User: How does an antibody grip a strand that offers backbone hydrogen bonds along its edge, but whose side chains run from charged to greasy? That is the problem near the C terminus of this CopG family transcriptional regulator from Microbacteriaceae.

Target: MAETDAPTKKNTGTVRLNVNLNADTANALKHIAEERQISVTEAVRRAVAVYDYIDSESRKGRRIQTSNQDREDIREFVMMG

Starting Fv: VH: QVQLVQSGAEVKKPGSSVKVSCKASGGTINKMVLSWVRQAPGQGLEWMGWIVPKGGYTNYAQKFQGRVIITADESSNTAYMELNSLKSEDTAVYYCAKILLNGFFVVTGPINQIFDIWGQGTMVTVSS VL: DIVLTQTPLSLPVSLGDQASISCRSSQSVLDSSGNNYLHWYLQKPGQSPKLLIYKASNRFSGVPDRFSGSGSGTDFTLKISRVEAEDLGVYFCSQSLPGYPATFGAGTKLELK

Structure prediction before any mutation:
């Protein structure tokens, strides 16, 4: 379901956002919510927090890497844009 | 539209080296992943290696390890492939090709090589 | 290395014919997520290759709907429902299974009878 209304602001410190997502993104959020047993809202909050941190570190010139358990087979997330 | 324009044809002697350029337009090279692929006359395609220009990460096919050097220069928006110790069997058309990216990042290591844009090719002839 | 075997190597056709090209890989190119890392390119005479189909069945942007790809695992097919003159050339399959060097089939030349 797609919604385009502007966010409603309140004095409680929460903000309602209405966004349109393609099917792949919507399905990914539903999958995350189901796997982690959290709400879709919480899945969005976590995804945004992770993206913001990773993007900020990358802009500072830090390398974003994963490894196997022995800290070998290093792979790097190269942020393109 | 992104385009890849390669340097001109070359004739080389065995034992020498060749360096082929691949200049990108319509996009910045640091937002791309590029592969080099060659095609001997009348034959199929053979992957040589890739580069992630942002960060200078490379991976070479084992057949070419030690003979090929792939580089990129952000300031000229150009990638290069240098092949050393040339032999007659290195006679081929050499292509640079852009990997189709599905997002705003790439993970080095297991790069999914789908080639959406190809340069026009550079003929390299190795003969005595 | 993953070997791709294309059949036929030469496919003579008349314009308007349906054409079918096969690609068989020496091992499965299907990953645990259900993706088939098998792609199709067309190289017209005197030109560089152009991407037609990626991940077995997805048409690349601008590719006419007369081209379709199918198959899974080790056996893949490219079909052209009505061959046009601009479709003549050499068709290559390619695999990009993560962890393996990219490889290509030997090609199938689509040519007029």
């Amino acid at each position: 379901m797609a919604e385009t209304d502007a966010p409603t602001k309140k004095n409680t410190g929460t903000v309602r956002l209405n966004v349109n997502l393609n099917a792949d993104t919507a399905n990914a959020l539903k999958h995350i919510a189901e796997e982690r047993q959290i709400s879709v809202t919480e899945a969005v909050r976590r995804a945004v927090a992770v993206y913001d941190y990773i993007d900020s570190e990358s802009r500072k010139g830090r390398r974003i890497q994963t490894s196997n358990q022995d800290r070998e087979d290093i792979r790097e997330f190269v942020m393109m844009g | 539209q992104v385009q890849l324009v390669q340097s001109g044809a070359e004739v080389k002697k065995p034992g020498s080296s060749v360096k082929v350029s691949c200049k990108a337009s319509g996009g910045t090279i640091n937002k791309m992943v590029l592969s080099w692929v060659r095609q001997a006359p009348g034959q199929g395609l053979e992957w040589m290696g890739w580069i992630v220009p942002k960060g200078g990460y490379t991976n070479y096919a084992q057949k070419f390890q030690g003979r090929v050097i792939i580089t990129a220069d952000e300031s000229s928006n150009t990638a290069y492939m240098e092949l050393n110790s040339l032999k007659s069997e290195d006679t081929a058309v050499y292509y640079c090709a852009k990997i189709l990216l599905n997002g705003f990042f790439v993970v080095t290591g297991p790069i999914n090589q789908i080639f959406d844009i190809w340069g026009q090719g550079t003929m390299v002839t190795v003969s005595s | 290395d993953i070997v791709l075997t294309q059949t036929p190597l030469s496919l003579p056709v008349s314009l308007g014919d349906q054409a079918s090209i096969s690609c068989r890989s020496s091992q499965s190119v299907l990953d645990s997520s259900g993706n088939n890392y098998l792609h199709w390119y067309l190289q017209k005479p005197g030109q560089s290759p152009k991407l037609l189909i990626y991940k077995a069945s997805n048409r690349f942007s601008g590719v006419p709907d007369r081209f379709s790809g199918s198959g899974s695992g080790t056996d893949f097919t490219l079909k052209i429902s009505r061959v046009e003159a601009e479709d003549l050339g050499v068709y290559f399959c390619s695999q990009s299974l993560p962890g393996y060097p990219a490889t290509f089939g030997a090609g199938t030349k689509l040519e007029l009878k």

Advisor: The structures and binding effects discussed here are all computed, not measured. HC and LC mark the antibody's heavy and light chains, each numbered sequentially.

CDR-H3 lies along the strand, with HC F104, V106 and T108 bonding backbone to backbone with target M80/G81, V78 and E76, respectively. Between them, HC F105 rests on target F77 and M79, and HC V107 on target R75 and F77. From CDR-H2, HC V52, K54 and Y57 gather around target V78. Each trial is compared with the template, the best design so far.

User: What does the replacement HC V52A do?

Advisor: It is predicted to weaken binding. The valine sits against target V78, and alanine is probably too short to reach. The variant has no reliable pose, so its contacts are unknown.

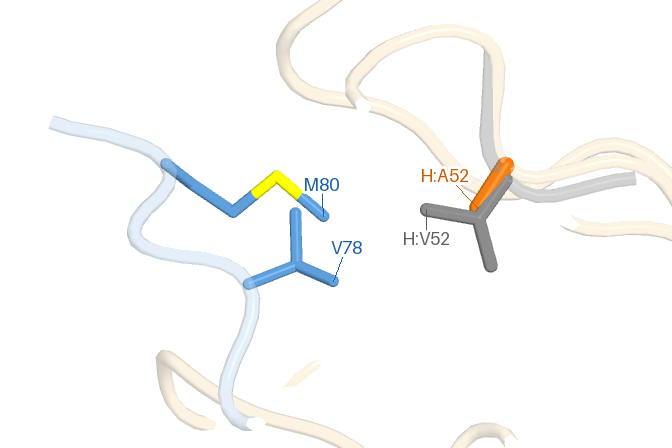
HC V52A is overlaid on the template's pose near target V78 and M80, with the old side chain gray, the new one orange and the target blue. Here and below, any dashes link polar atoms that lie close in one sampled model; only those that persist from model to model count as bonds in the text.

User: And HC F104G, in CDR-H3?

Advisor: The modelled interaction gets stronger, and this becomes the template. Glycine gives up the ring's contacts with target Y51 and M79 and the backbone bond to G81, keeping the bond to M80. Lost contacts do not explain a gain, though glycine may let the loop adopt a less strained shape.

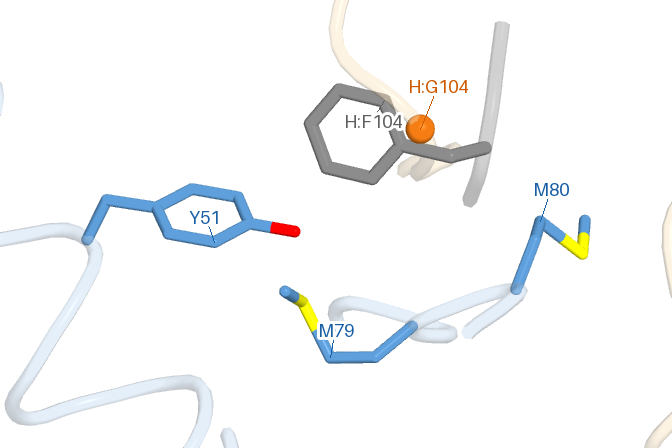
HC F104G is shown with target Y51, M79 and M80.

User: What about HC V33N/F105W/T108E?

Advisor: The combination is predicted to be very damaging. In the template, HC V33 in CDR-H1 grazes target M80, HC F105 lies against target F77 and M79, and HC T108 bonds to the backbone of target E76. The variant cannot be placed with confidence. Tryptophan may be too bulky, but no single replacement can be blamed.

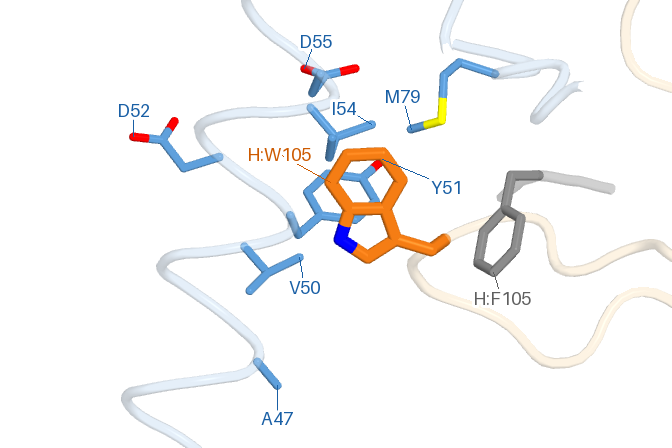
HC F105W is overlaid on the template's pose among target residues including Y51, I54 and M79.

User: How does HC V52I fare?

Advisor: It is predicted to stabilize the complex and is carried forward. Isoleucine meets target V78 just as valine does. Taken with the alanine result, this suggests that a little more hydrocarbon fills the space better.

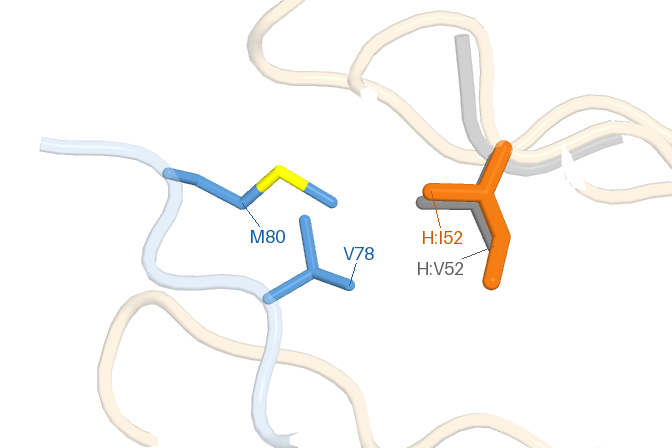
HC V52I appears beside target V78 and M80.

User: What happens with LC S33K, in CDR-L1?

Advisor: It is predicted to be tolerated, with no gain, so the template keeps serine. Lysine rests on target H31, which serine only brushes, but the added contact seems to count for little.

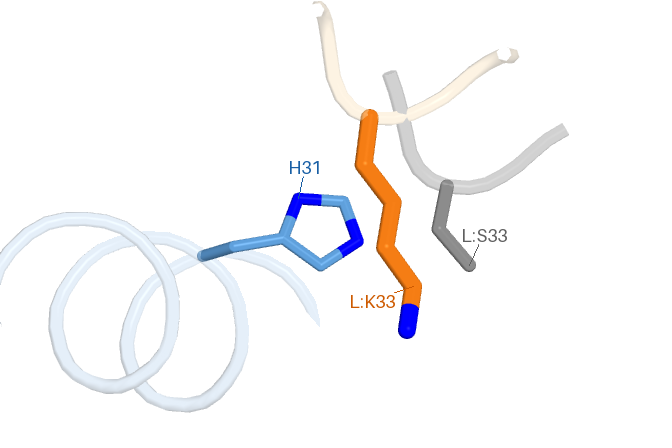
LC S33K is shown with target H31.

User: And HC K31R, in CDR-H1?

Advisor: The modelled interaction is about unchanged, and lysine stays. Both side chains lie against target M80, and arginine adds a hydrogen bond to its backbone. That bond may merely replace one with water.

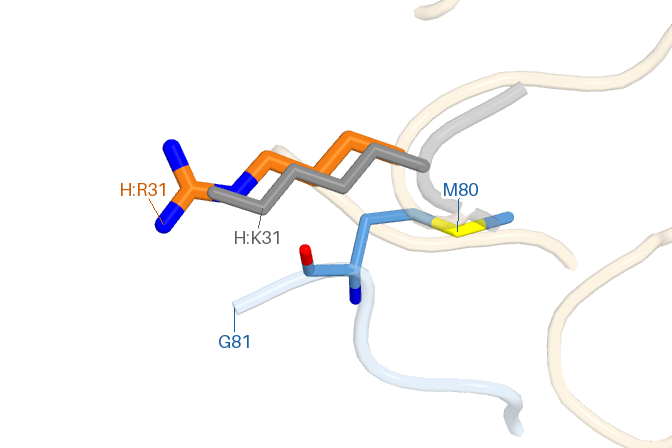
HC K31R appears with target M80 and G81.

User: What does HC L101V do in CDR-H3?

Advisor: It is predicted to be harmless, though it is not adopted. The shorter valine loses most of leucine's contact with target M80, suggesting that close packing here is dispensable.

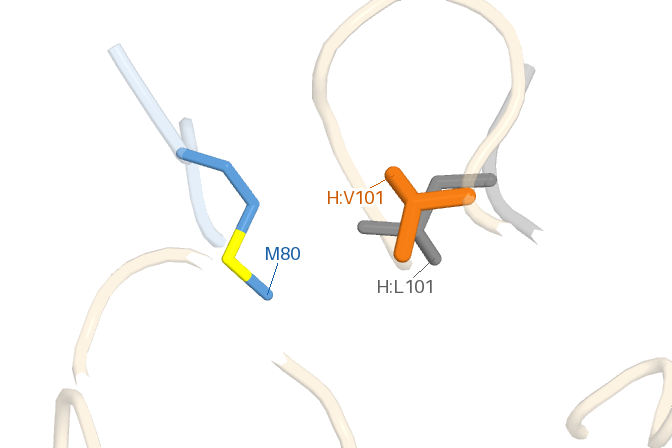
HC L101V is shown beside target M80.

User: How about HC K31N/I52S/Y57E?

Advisor: Together they are predicted to destabilize the complex. HC N31 still touches target M80 and adds a bond to the G81 backbone. However, HC S52 loses target V78 and only skims M80, while HC E57 loses tyrosine's hydrogen bonds to target R63 and E76 and its contact with V78.

Elsewhere, HC K54 gains target M80, HC T108 gains contacts with target R75 and E76, and HC P110 leaves target R75. Uncovering the hydrophobic target V78 is a plausible cost, but the effects cannot be separated.

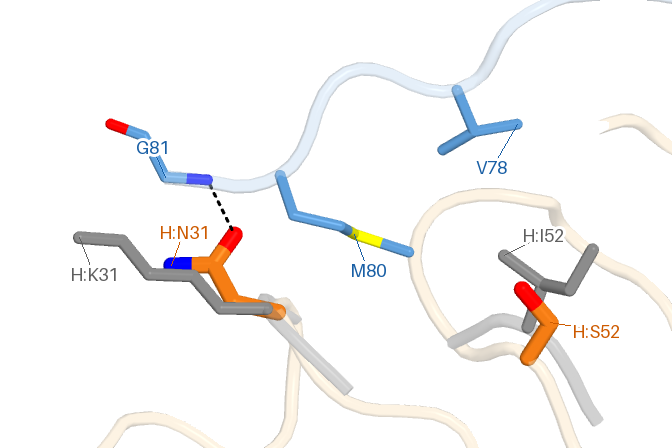
HC K31N/I52S is shown with target V78, M80 and G81.

User: And HC N102G, in CDR-H3?

Advisor: Predicted binding holds level, and the template stands. Asparagine's hydrogen bond to target D24 disappears with nothing in its place, so it probably contributes little.

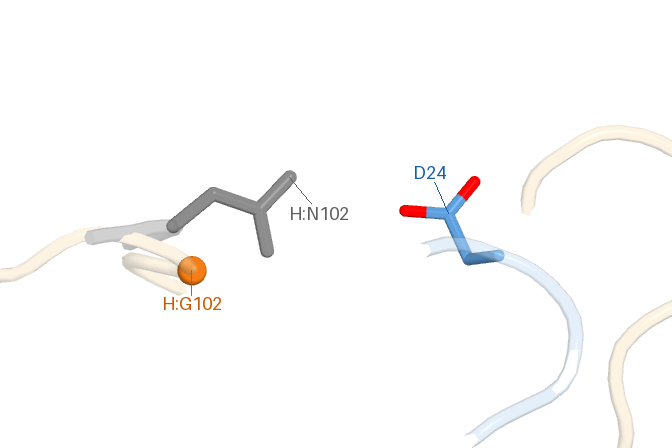
HC N102G appears with target D24.

User: What comes of HC T108N?

Advisor: The modelled interaction gets weaker. The backbone pairing with target E76 survives, but threonine's additional bond to that residue's backbone is lost. Its short hydroxyl side chain seems to be positioned in a way the longer amide cannot match.

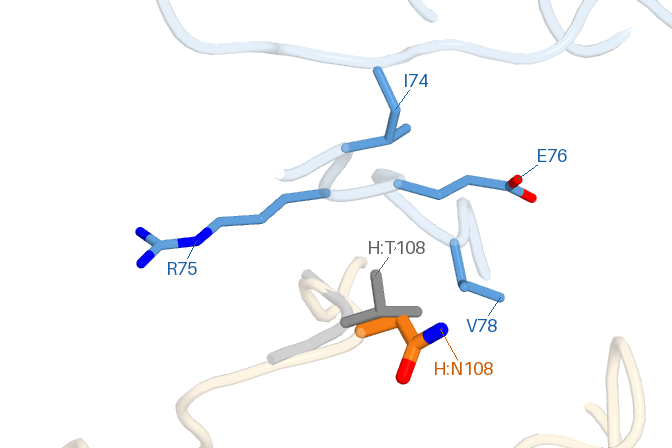
HC T108N is shown with target I74, R75, E76 and V78.

User: What about HC F105T?

Advisor: It is predicted to weaken binding greatly. Threonine still touches target F77 and M79, and new hydrogen bonds link HC N102 to target N22 and LC S33 to target H31. The contacts alone do not explain the loss, but a small polar side chain likely buries much less greasy surface than a phenyl ring.

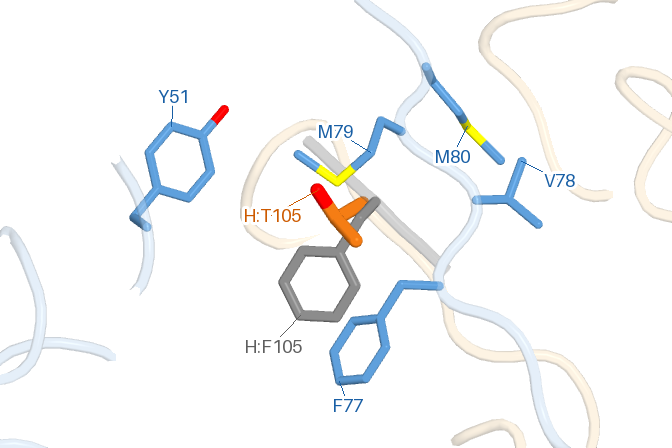
HC F105T appears among target Y51, F77, V78, M79 and M80.

User: And HC N30R, in CDR-H1?

Advisor: The replacement is predicted to be neutral and is not kept. Either side chain only grazes target M80, as suits a position at the rim.

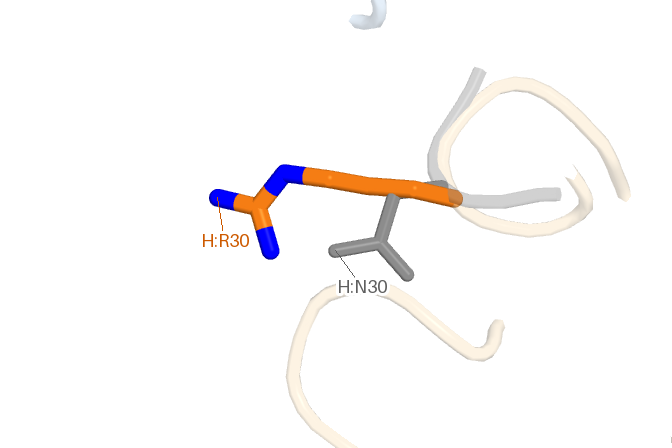
HC N30R is shown with no target residue near enough to draw.

User: How does HC G104H/V107R/T108I turn out?

Advisor: This trial is predicted to be very harmful. HC H104 keeps the backbone bond to target M80 and also leans on that residue. HC R107 retains target F77 but presses against R75, bringing two positive charges together. HC I108 keeps its backbone pairing while trading the hydroxyl's bond for contact with target E76 and V78.

HC F105 gains target I64, but HC K31, I52 and P110 lose target M80, V78 and R75, respectively. Repulsion and the missing hydroxyl are both plausible causes, and neither is isolated here.

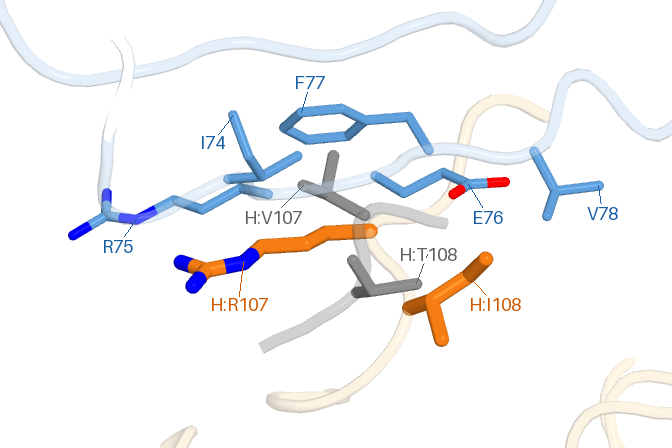
HC V107R/T108I is shown along target I74 to V78.

User: What does LC S33T do?

Advisor: It leaves the modelled interaction much the same, so serine remains. Both small hydroxyl residues make only glancing contact with target H31.

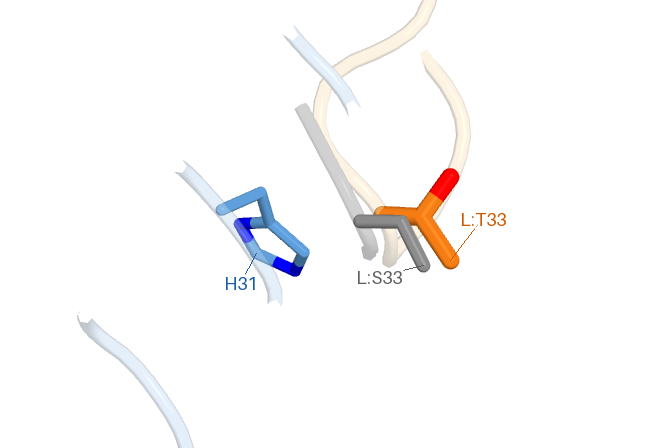
LC S33T appears beside target H31.

User: And HC G104F/HC V106A/LC Y54F?

Advisor: The set is predicted to destabilize the complex severely. HC F104 regains target Y51 and M79 and keeps its bond to M80. HC A106 holds the backbone pairing with target V78 but no longer reaches M80. In the framework, LC F54 loses tyrosine's faint contacts with target N22 and D24. Undoing the earlier glycine replacement probably costs something, and the shares of the other two are unknown.

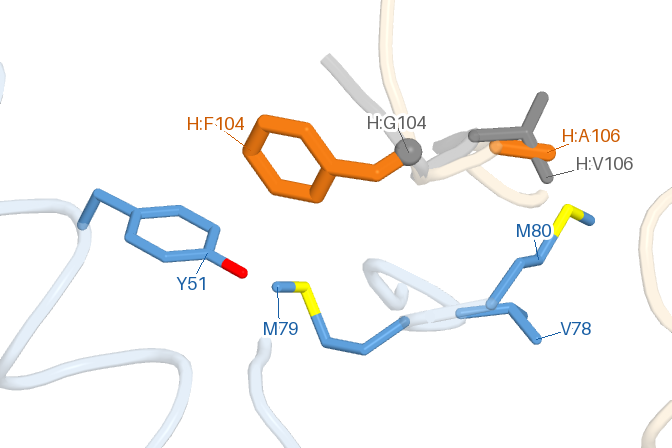
HC G104F/V106A is shown with target Y51, V78, M79 and M80.

User: What happens with HC V107Y/HC P110A/LC Y100T?

Advisor: The combination is predicted to be advantageous, and all three enter the template. Where valine touches only target F77, HC Y107 spreads across target T66, R75, E76 and F77 and hydrogen bonds to T66. HC A110 gives up proline's contact with target R75, and LC position 100, in CDR-L3, has no steady contact before or after.

HC Y57 and T108 also settle against target E76, and LC S33 bonds to target H31. The broad, uncharged tyrosine is a reasonable explanation, but it is never tested alone.

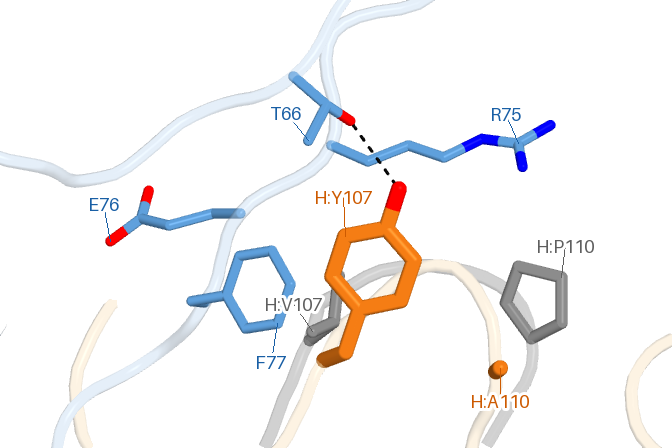
HC V107Y/P110A appears with target T66, R75, E76 and F77.

User: How does HC K31R fare on this template?

Advisor: Again it is predicted to be tolerated without benefit, and lysine stays. As before, arginine keeps the contact with target M80 and adds a bond to its backbone.

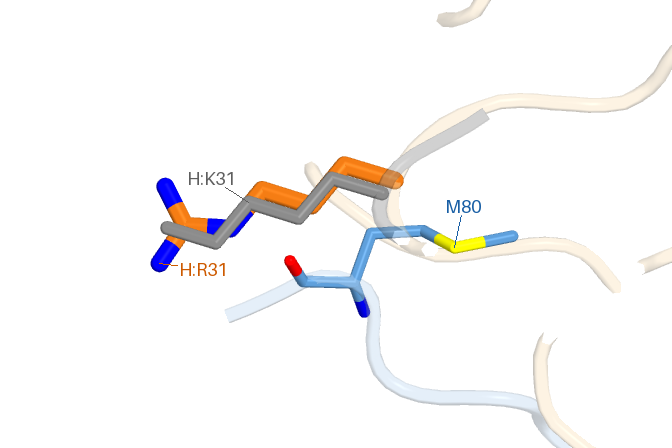
HC K31R is shown beside target M80.

User: And HC K54I, in CDR-H2?

Advisor: It is predicted to be damaging. Lysine lies along target V78 and bonds to the M79 backbone, whereas isoleucine only skims V78, M79 and M80. HC K31 also loses target M80. The position appears to need both reach and a hydrogen bond donor.

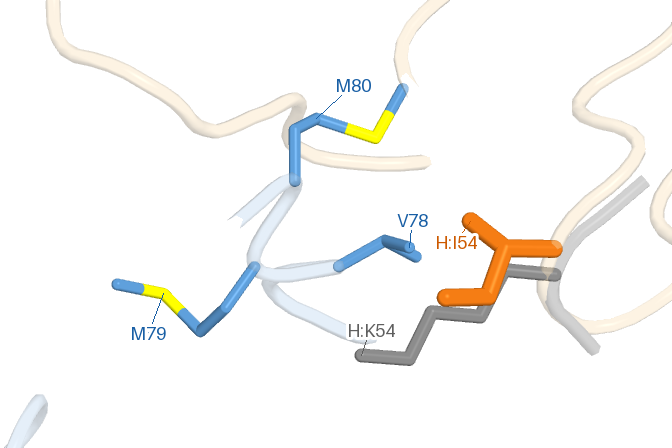
HC K54I appears with target V78, M79 and M80.

User: Which design comes out best overall?

Advisor: The one carrying HC V52I/F104G/V107Y/P110A and LC Y100T. Its modelled interaction is far stronger than the starting design's, and its interface is predicted with confidence.

Final Fv: VH: QVQLVQSGAEVKKPGSSVKVSCKASGGTINKMVLSWVRQAPGQGLEWMGWIIPKGGYTNYAQKFQGRVIITADESSNTAYMELNSLKSEDTAVYYCAKILLNGGFVYTGAINQIFDIWGQGTMVTVSS VL: DIVLTQTPLSLPVSLGDQASISCRSSQSVLDSSGNNYLHWYLQKPGQSPKLLIYKASNRFSGVPDRFSGSGSGTDFTLKISRVEAEDLGVYFCSQSLPGTPATFGAGTKLELK

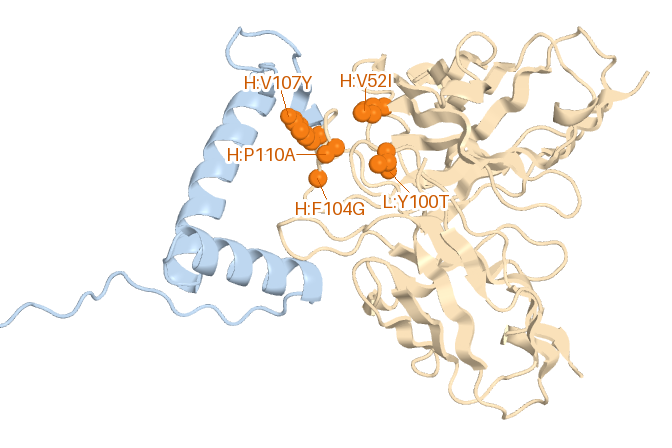
The whole final complex shows the target in pale blue and the antibody in pale orange, with the changed side chains as orange spheres.

User: So what does this target want from a binder?

Advisor: The predictions favor a CDR-H3 that pairs with the backbone of target E76, V78 and M80. Along it, they favor glycine at HC 104, phenylalanine at HC 105 against target F77 and M79, and threonine's hydroxyl at HC 108. Valine at HC 106 and tyrosine at HC 107 are supported only by combined replacements.

Around target V78, they favor isoleucine's bulk at HC 52 and a long hydrogen bond donor at HC 54. The best model also has HC Y57 bonding to target R63 and E76, and an untested salt bridge from LC K55 to target D24. Added contacts at HC 31 and LC 33 bring no predicted gain by themselves.

The predictions argue against small side chains at HC 52 or 105 and against losing the side-chain hydrogen bonds of HC 54 or 108. More tentatively, they disfavor a positive charge at HC 107, beside target R75.